# Reading a minibinder interface, side chain by side chain

The target, an RNA polymerase sigma-70 region 2 domain-containing protein from Odoribacteraceae (possibly one domain of it): MRDNERFIVDLNKKRETAWQQLYEEFYPALCTYAAKLTHDNVGVEDIVQEGMIGLWDSSLQFPNVKSLAGWLYKAVYNRALNMIRDRDNARRLLGNYTSGISLNCGLVLI

The starting design, a 64-residue minibinder: MDEDLKALAFGIAAILEDNGPDSPPGKTTLKFLKENFSKEEVKELFSKYGVEPVLEDIIDFYNQ

Folding the sequences together gives this model.
């Protein structure tokens, strides 16, 4: 679609209209993803926002929307994984319990 | 690139599994796929990373 080609060009040039479109198209889905990964709604907007700010502050150039989307989902995944690890360490320190960690959630651990 | 595409596939699968293909977040991610991936590309991507259970919902959306 022509809009996607224009979007990537504008995004690579760090234009404000591309930033607005990035939020409109990705922010809700990425927040949904972060909330599922963490099983929590606290801090998920910060996870997504930090990923998007990291993109904006980088020198990254994307050839297409597929590459952009992949990078964003990976950035959110990695930040959510850090939050999960920190929460689980706090649980282990408090009770020496693994009840918040299951093999069913293990798809994200490797 | 491969890690990025893996994260994309897992992310979309997670959204679809939790919310369903008819929910607002499900529809948003399915529209994204249809706009950016051919049917064959999405089959390859989701089969490669072992998230095949959501693929039926994805293909049904493409056929609409």
């Amino acid at each position: 679609m022509r809009d996607n080609e224009r979007f990537i060009v504008d995004l690579n040039k760090k234009r404000e209209t591309a930033w607005q479109q990035l939020y409109e198209e990705f922010y809700p889905a990425l927040c949904t993803y972060a909330a599922k990964l963490t099983h929590d709604n606290v801090g998920v907007e910060d996870i997504v926002q930090e990923g998007m700010i990291g993109l904006w502050d980088s020198s990254l150039q994307f050839p297409n929307v597929k590459s952009l989307a992949g990078w964003l989902y990976k950035a959110v995944y990695n930040r959510a994984l850090n939050m999960i690890r920190d929460r689980d360490n706090a649980r282990r320190l408090l009770g020496n319990y693994t009840s918040g960690i299951s093999l069913n959630c293990g798809l994200v651990l490797i | 690139m491969d890690e990025d595409l893996k994260a994309l596939a897992f992310g979309i699968a997670a959204i679809l599994e939790d919310n369903g293909p008819d929910s607002p977040p499900g529809k948003t991610t399915l529209k994204f796929l249809k706009e950016n991936f051919s049917k064959e590309e999405v089959k390859e991507l989701f089969s490669k990373y072992g998230v095949e259970p959501v693929l039926e919902d994805i293909i049904d959306f493409y056929n609409q």

The site is largely helical. The binder's first helix lies against the target's Tyr33 and Tyr73, with target Lys74 near one end and Lys36 near the other. Its second helix and the residues just beyond cover the target's Phe26, Val65 and Lys66. All structures and binding effects here are computed, not measured, and may be mistaken.

Each mutant is built on the best design so far, called the template, and compared with it.

## 1. What happens with Ala14 to Leu and Asn36 to Tyr?

Prediction: The pair is predicted to boost binding, and this mutant becomes the template. On the first helix, Leu14 keeps alanine's contacts with target Tyr33 and Lys36 and also reaches Leu37. On the second, Tyr36 stays against target Asn4 and Val65, trading a hydrogen bond to Asn4 for one to Glu25. Binder Phe10 also meets target Tyr33. The larger side chains plausibly bury more surface, though this mutant cannot divide the credit.

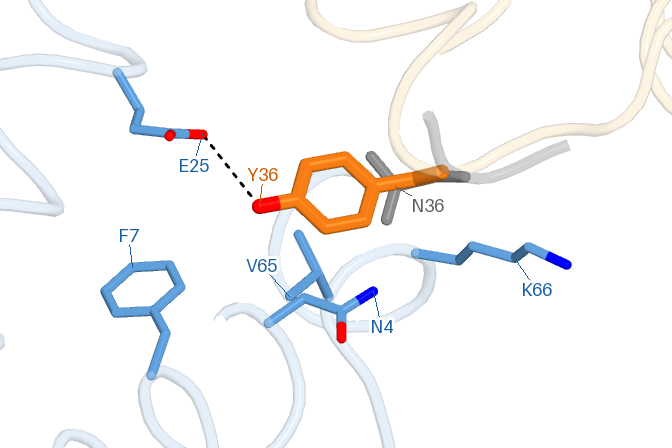
Asn36 to Tyr, with the old side chain gray, the new one orange, and target Asn4, Phe7, Glu25, Val65 and Lys66 blue. In every panel, a dashed line is a polar contact in that particular model; the description keeps to bonds found in a majority of the models.

## 2. How about Thr29 to Trp with Tyr36 to His?

Prediction: Predicted affinity is far lower. In the template's second helix, Thr29 only grazes target Ala29, while Tyr36 touches target Asn4 and Val65 and bonds to Glu25. The mutant cannot be placed reliably. Tryptophan may crowd the interface, or histidine may be too short to replace tyrosine.

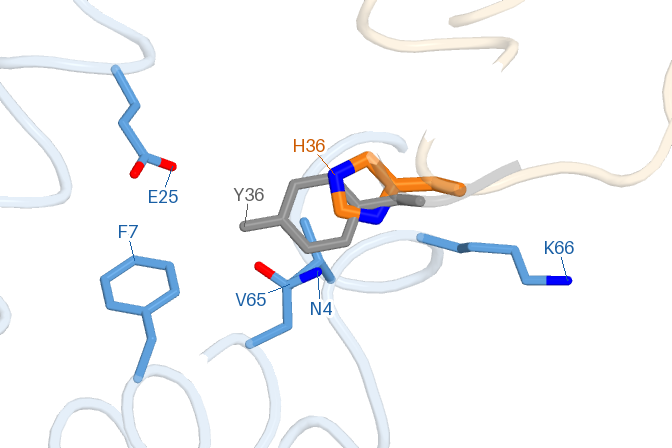
Tyr36 to His, near target Asn4, Glu25 and Val65.

## 3. What does Asp4 to Thr do?

Prediction: It is predicted to diminish binding sharply. Asp4, early in the first helix, rests against target Gly70 and Trp71, and the mutant has no dependable pose. Losing a negative charge near target Lys74 could matter, as could threonine's poorer fit to a helix.

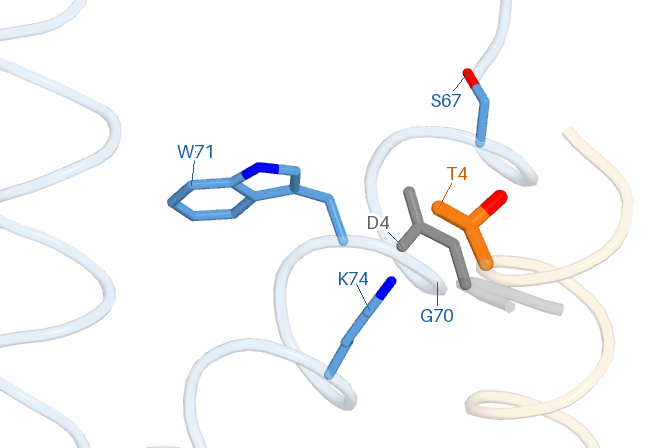
Asp4 to Thr, beside target Ser67, Gly70, Trp71 and Lys74.

## 4. And Tyr36 to Asn, the starting residue?

Prediction: Computed affinity falls steeply. Tyrosine's packing and its hydrogen bond to target Glu25 give way to an uncertain binding position. Because binder Leu14 remains, this mutant isolates Tyr36 as important to the template, probably for its reach and aromatic surface.

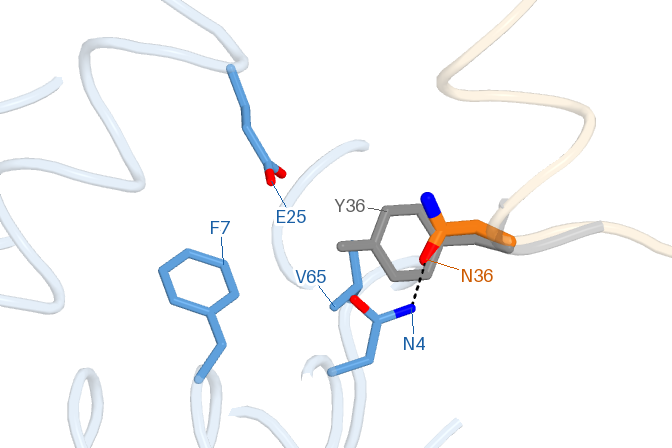
Tyr36 to Asn, with target Asn4, Phe7, Glu25 and Val65.

## 5. What follows from Ile15 to Val and Phe37 to Asn?

Prediction: A large loss of binding is expected. Ile15 on the first helix sits against target Ala29, Thr32 and Tyr33, and Phe37, in a loop, leans on target Lys66. No trustworthy pose emerges for the mutant. Both substitutions remove nonpolar surface, so either could be responsible.

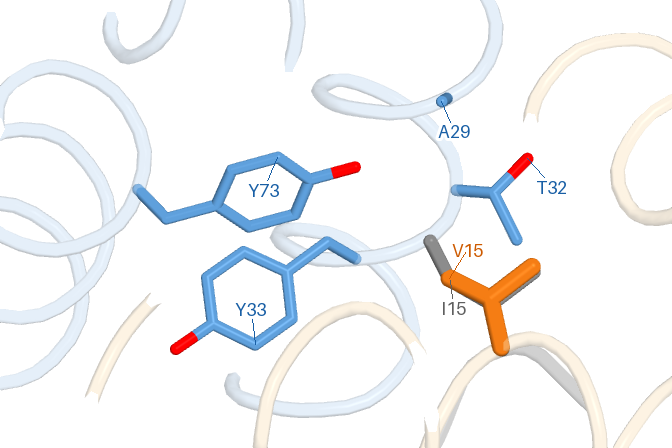
Ile15 to Val, among target Ala29, Thr32, Tyr33 and Tyr73.

## 6. How does Phe37 to Ile compare?

Prediction: Predicted affinity is about the same, so the template keeps Phe37. Isoleucine lies against target Lys66 as the ring does, and binder Leu5 joins that contact. Lysine has a long hydrocarbon stem below its charge, which a nonpolar partner can apparently cover without being aromatic.

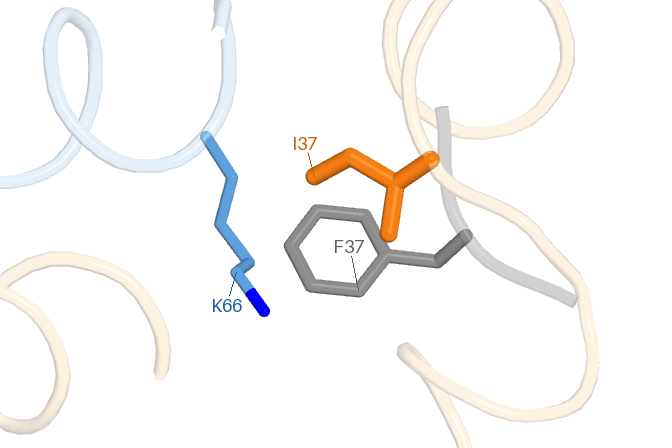
Phe37 to Ile, next to target Lys66.

## 7. What is the effect of Ala7 to His?

Prediction: Predicted affinity is higher, and His7 enters the template. Alanine at this first-helix position touches target Tyr73 and Lys74; histidine keeps both and extends to Tyr77. Binder Asp4 also gains a salt bridge to target Lys74. The ring's added reach and the neighboring ion pair may both contribute.

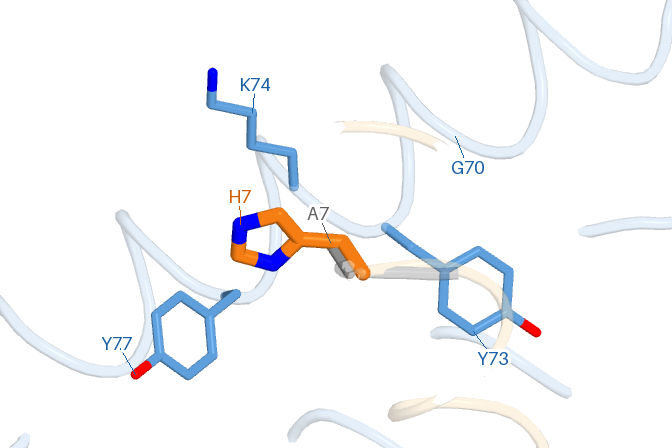
Ala7 to His, facing target Gly70, Tyr73, Lys74 and Tyr77.

## 8. Where does Asp18 to Ser lead?

Prediction: Modelled binding is essentially unchanged, and Asp18 stays. At the far end of the first helix, serine still touches target Lys36 but loses aspartate's salt bridge to it. That bridge seems to add little, as often happens when water competes for the charges.

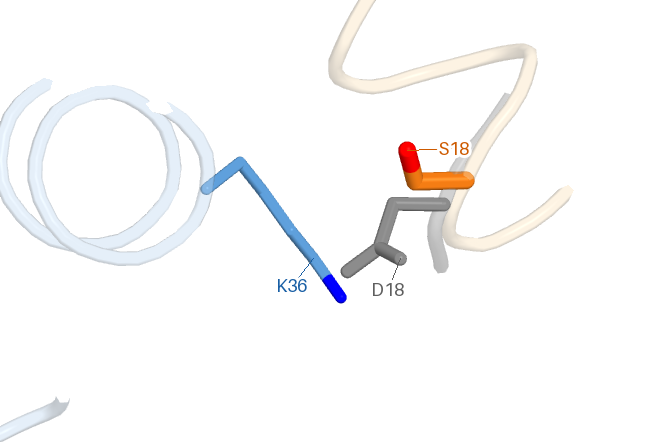
Asp18 to Ser, alongside target Lys36.

## 9. What about His7 to Asp?

Prediction: This substitution is predicted to diminish binding. Aspartate retains target Tyr73 and Lys74 but no longer reaches Tyr77. Binder Asp4 also loses its contact with target Gly70 and its salt bridge to Lys74. An extra acid near that lysine apparently cannot make up for the ring's packing.

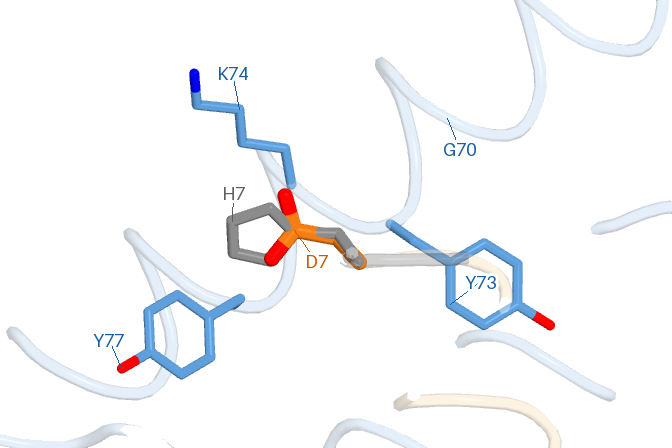
His7 to Asp, with target Gly70, Tyr73, Lys74 and Tyr77.

## 10. How does Phe37 to Gln fare?

Prediction: Much lower affinity is predicted. Phenylalanine covers target Lys66, whereas the glutamine mutant finds no convincing placement. Since isoleucine is tolerated here, the likely problem is the loss of nonpolar character.

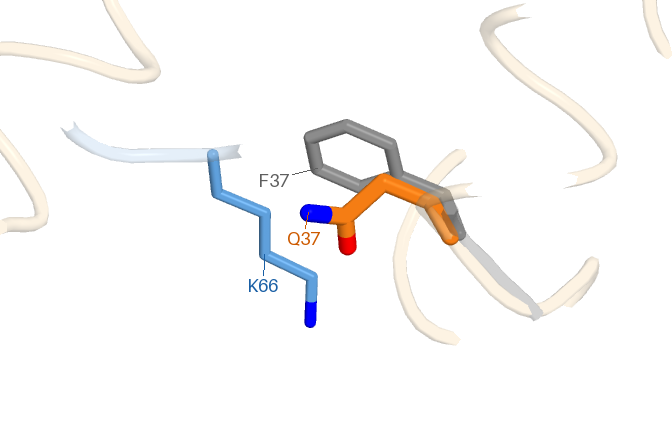
Phe37 to Gln near target Lys66, with the mutant laid onto the template's pose.

## 11. What comes of Met1 to Asn with Phe37 to Glu?

Prediction: Together they are predicted to diminish binding greatly. In the template, Met1 at the chain's start touches target Ser67, and Phe37 touches target Lys66; the mutant's contacts are too uncertain to read. Glutamate could in principle pair with lysine, yet the result resembles that for glutamine. This fits a nonpolar preference at position 37, although Asn1 may share the blame.

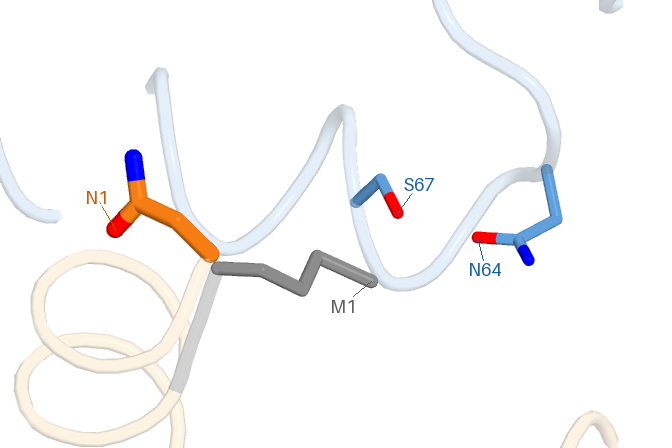
Met1 to Asn, near target Asn64 and Ser67.

## 12. What do Pro25 to Ser and Phe37 to Tyr do together?

Prediction: Predicted affinity is lower. Ser25 on the second helix keeps proline's contact with target Thr32, and Tyr37 stays on target Lys66. Elsewhere, binder Asn19 gains a hydrogen bond to target Lys36, while binder Phe10 leaves target Tyr33. The lost aromatic packing may outweigh the new bond, but neither substitution is isolated.

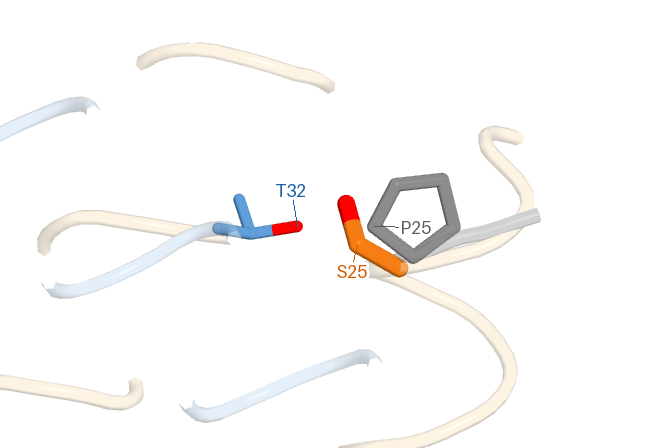
Pro25 to Ser, beside target Thr32.

## 13. And Asp18 to Phe with Pro25 to Ser?

Prediction: The combination is expected to diminish binding. Phe18 touches target Lys36 without the salt bridge, and Ser25 remains against target Thr32. Again binder Asn19 bonds to target Lys36 and binder Phe10 loses target Tyr33. The repeat suggests that the shared Ser25 drives this rearrangement, without proving that it causes the loss.

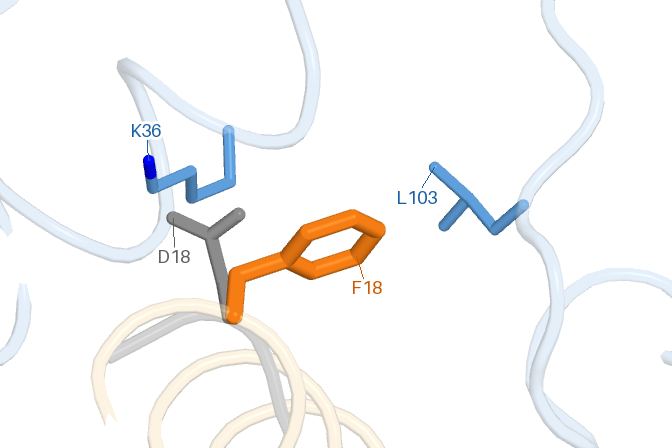
Asp18 to Phe, with target Lys36 and Leu103.

## 14. What happens with Pro25 to Gln?

Prediction: Computed affinity holds roughly steady, and the template keeps Pro25. Glutamine rests on target Thr32 just as proline does, so the proline ring itself appears dispensable.

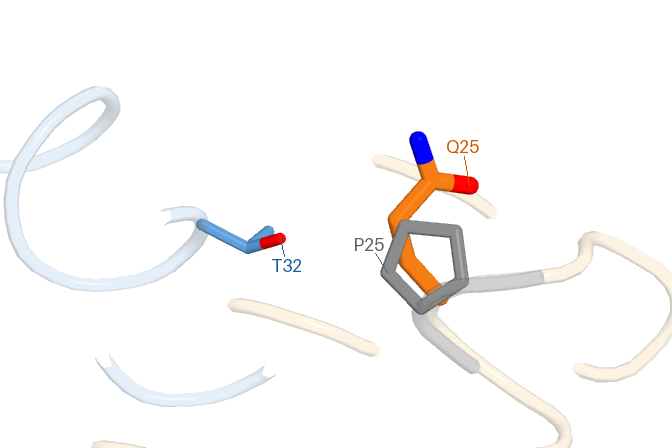
Pro25 to Gln, next to target Thr32.

## 15. What does the charge reversal Glu35 to Lys bring?

Prediction: Little change in binding is predicted, and Glu35 stays. This second-helix glutamate only brushes target Asn4. Lysine forms a salt bridge with target Glu25, and binder Tyr36 gains packing on that same residue. The new contacts bring no evident benefit, perhaps because ordering and desolvating a flexible lysine has its own cost.

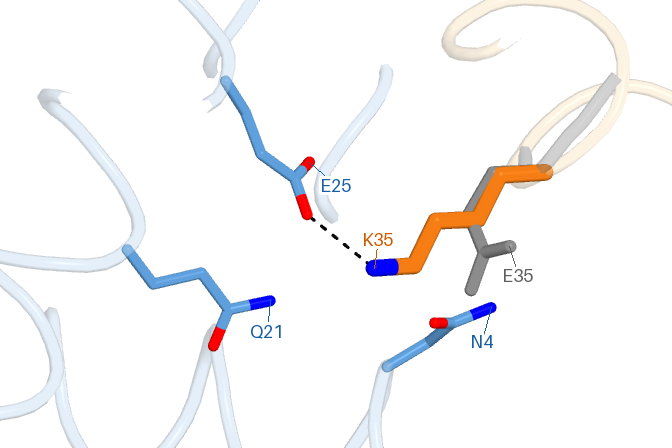
Glu35 to Lys, near target Asn4, Gln21 and Glu25.

## 16. How do Glu3 to Asp and Phe37 to Tyr fare?

Prediction: Predicted affinity is much lower. On the first helix, Glu3 hardly reaches target Lys74, whereas Asp3 packs against it and forms a salt bridge. Tyr37 keeps the contact with target Lys66, but binder Phe10 comes away from target Tyr33. Tyrosine's added hydroxyl is a suspect, given mutant 12, though these contacts do not explain so large a drop.

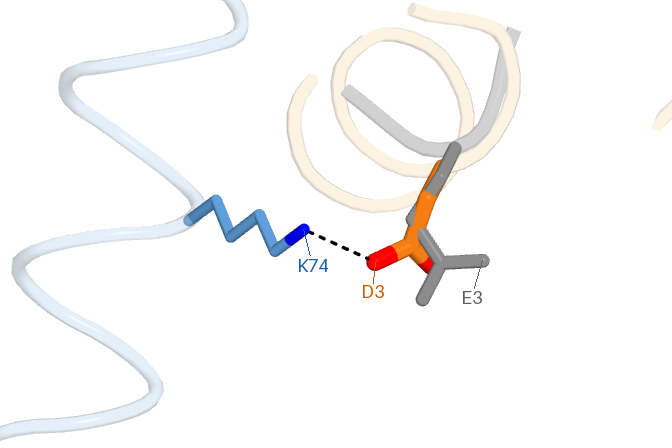
Glu3 to Asp, beside target Lys74.

## 17. What follows from Phe32 to Met and Val51 to Ala?

Prediction: The two are predicted to boost binding, and both pass into the template. On the second helix, Met32 keeps target Phe26 but gives up Val65 and Ala69. On the fourth, Ala51 just grazes target Cys105, where valine has no steady contact.

Binder Ile15 loses target Thr32, while binder Phe10 gains target Tyr77 and the strand residues Ile101 and Leu103. The smaller side chains may let the binder settle so that Phe10 is better buried. If so, the benefit arises away from either substitution, and neither can claim it alone.

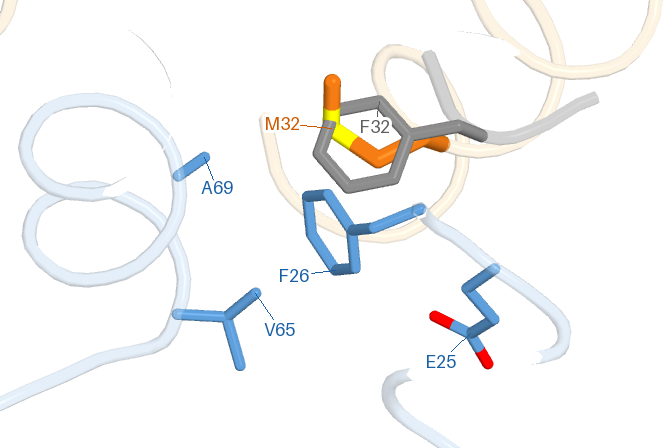
Phe32 to Met, among target Glu25, Phe26, Val65 and Ala69.

## 18. What about Pro25 to Ala with Phe37 to Tyr?

Prediction: Modelled affinity is far lower. Ala25 still meets target Thr32, as binder Ile15 now does again. Tyr37 stays on target Lys66 and adds a hydrogen bond to its backbone. However, binder Glu35 comes close to target Glu25, where the like charges may repel. Every mutant carrying Tyr37 loses ground, but always alongside another substitution.

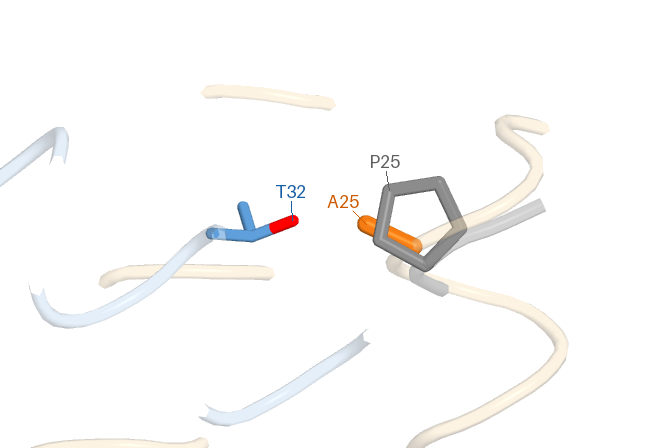
Pro25 to Ala, with target Thr32.

## What does this target want from a binder?

The best design is mutant 17: MDEDLKHLAFGIALILEDNGPDSPPGKTTLKMLKEYFSKEEVKELFSKYGAEPVLEDIIDFYNQ

It carries Ala7 to His, Ala14 to Leu, Phe32 to Met, Asn36 to Tyr and Val51 to Ala. Its predicted affinity is far higher than the starting design's, and its interface is modelled with confidence.

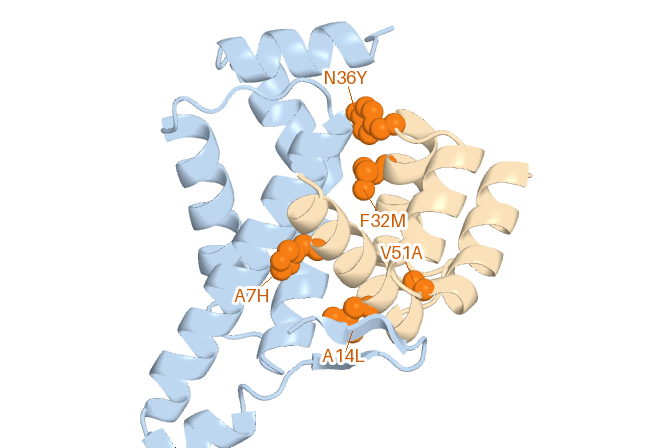
The final complex, with the target pale blue, the binder pale orange, and side chains that differ from the start as orange spheres.

Along the binder's first helix, the predictions favor rings and sizeable nonpolar side chains. His7 reaches target Tyr77, while Leu8, Leu14 and Ile15 cover the surface around target Tyr33 and Tyr73. Binder Phe10, never itself substituted, links target Tyr33 and Tyr77 to the strand residues Ile101, Leu103, Leu107 and Leu109. Aspartate is favored over threonine at binder position 4, near target Lys74, but is disfavored at position 7.

Further along the binder, the predictions favor Tyr36, which both packs and hydrogen-bonds to target Glu25, and a nonpolar Phe or Ile at 37 against target Lys66. Met32 and Ala51 are favored as a pair, while Ser18, Gln25 and Lys35 are each tolerated. The predictions argue against shortening Tyr36 or putting a polar residue at 37, and more tentatively against Tyr37 and Ser25. They give little reason to pursue a salt bridge or hydrogen bond at the expense of nonpolar packing.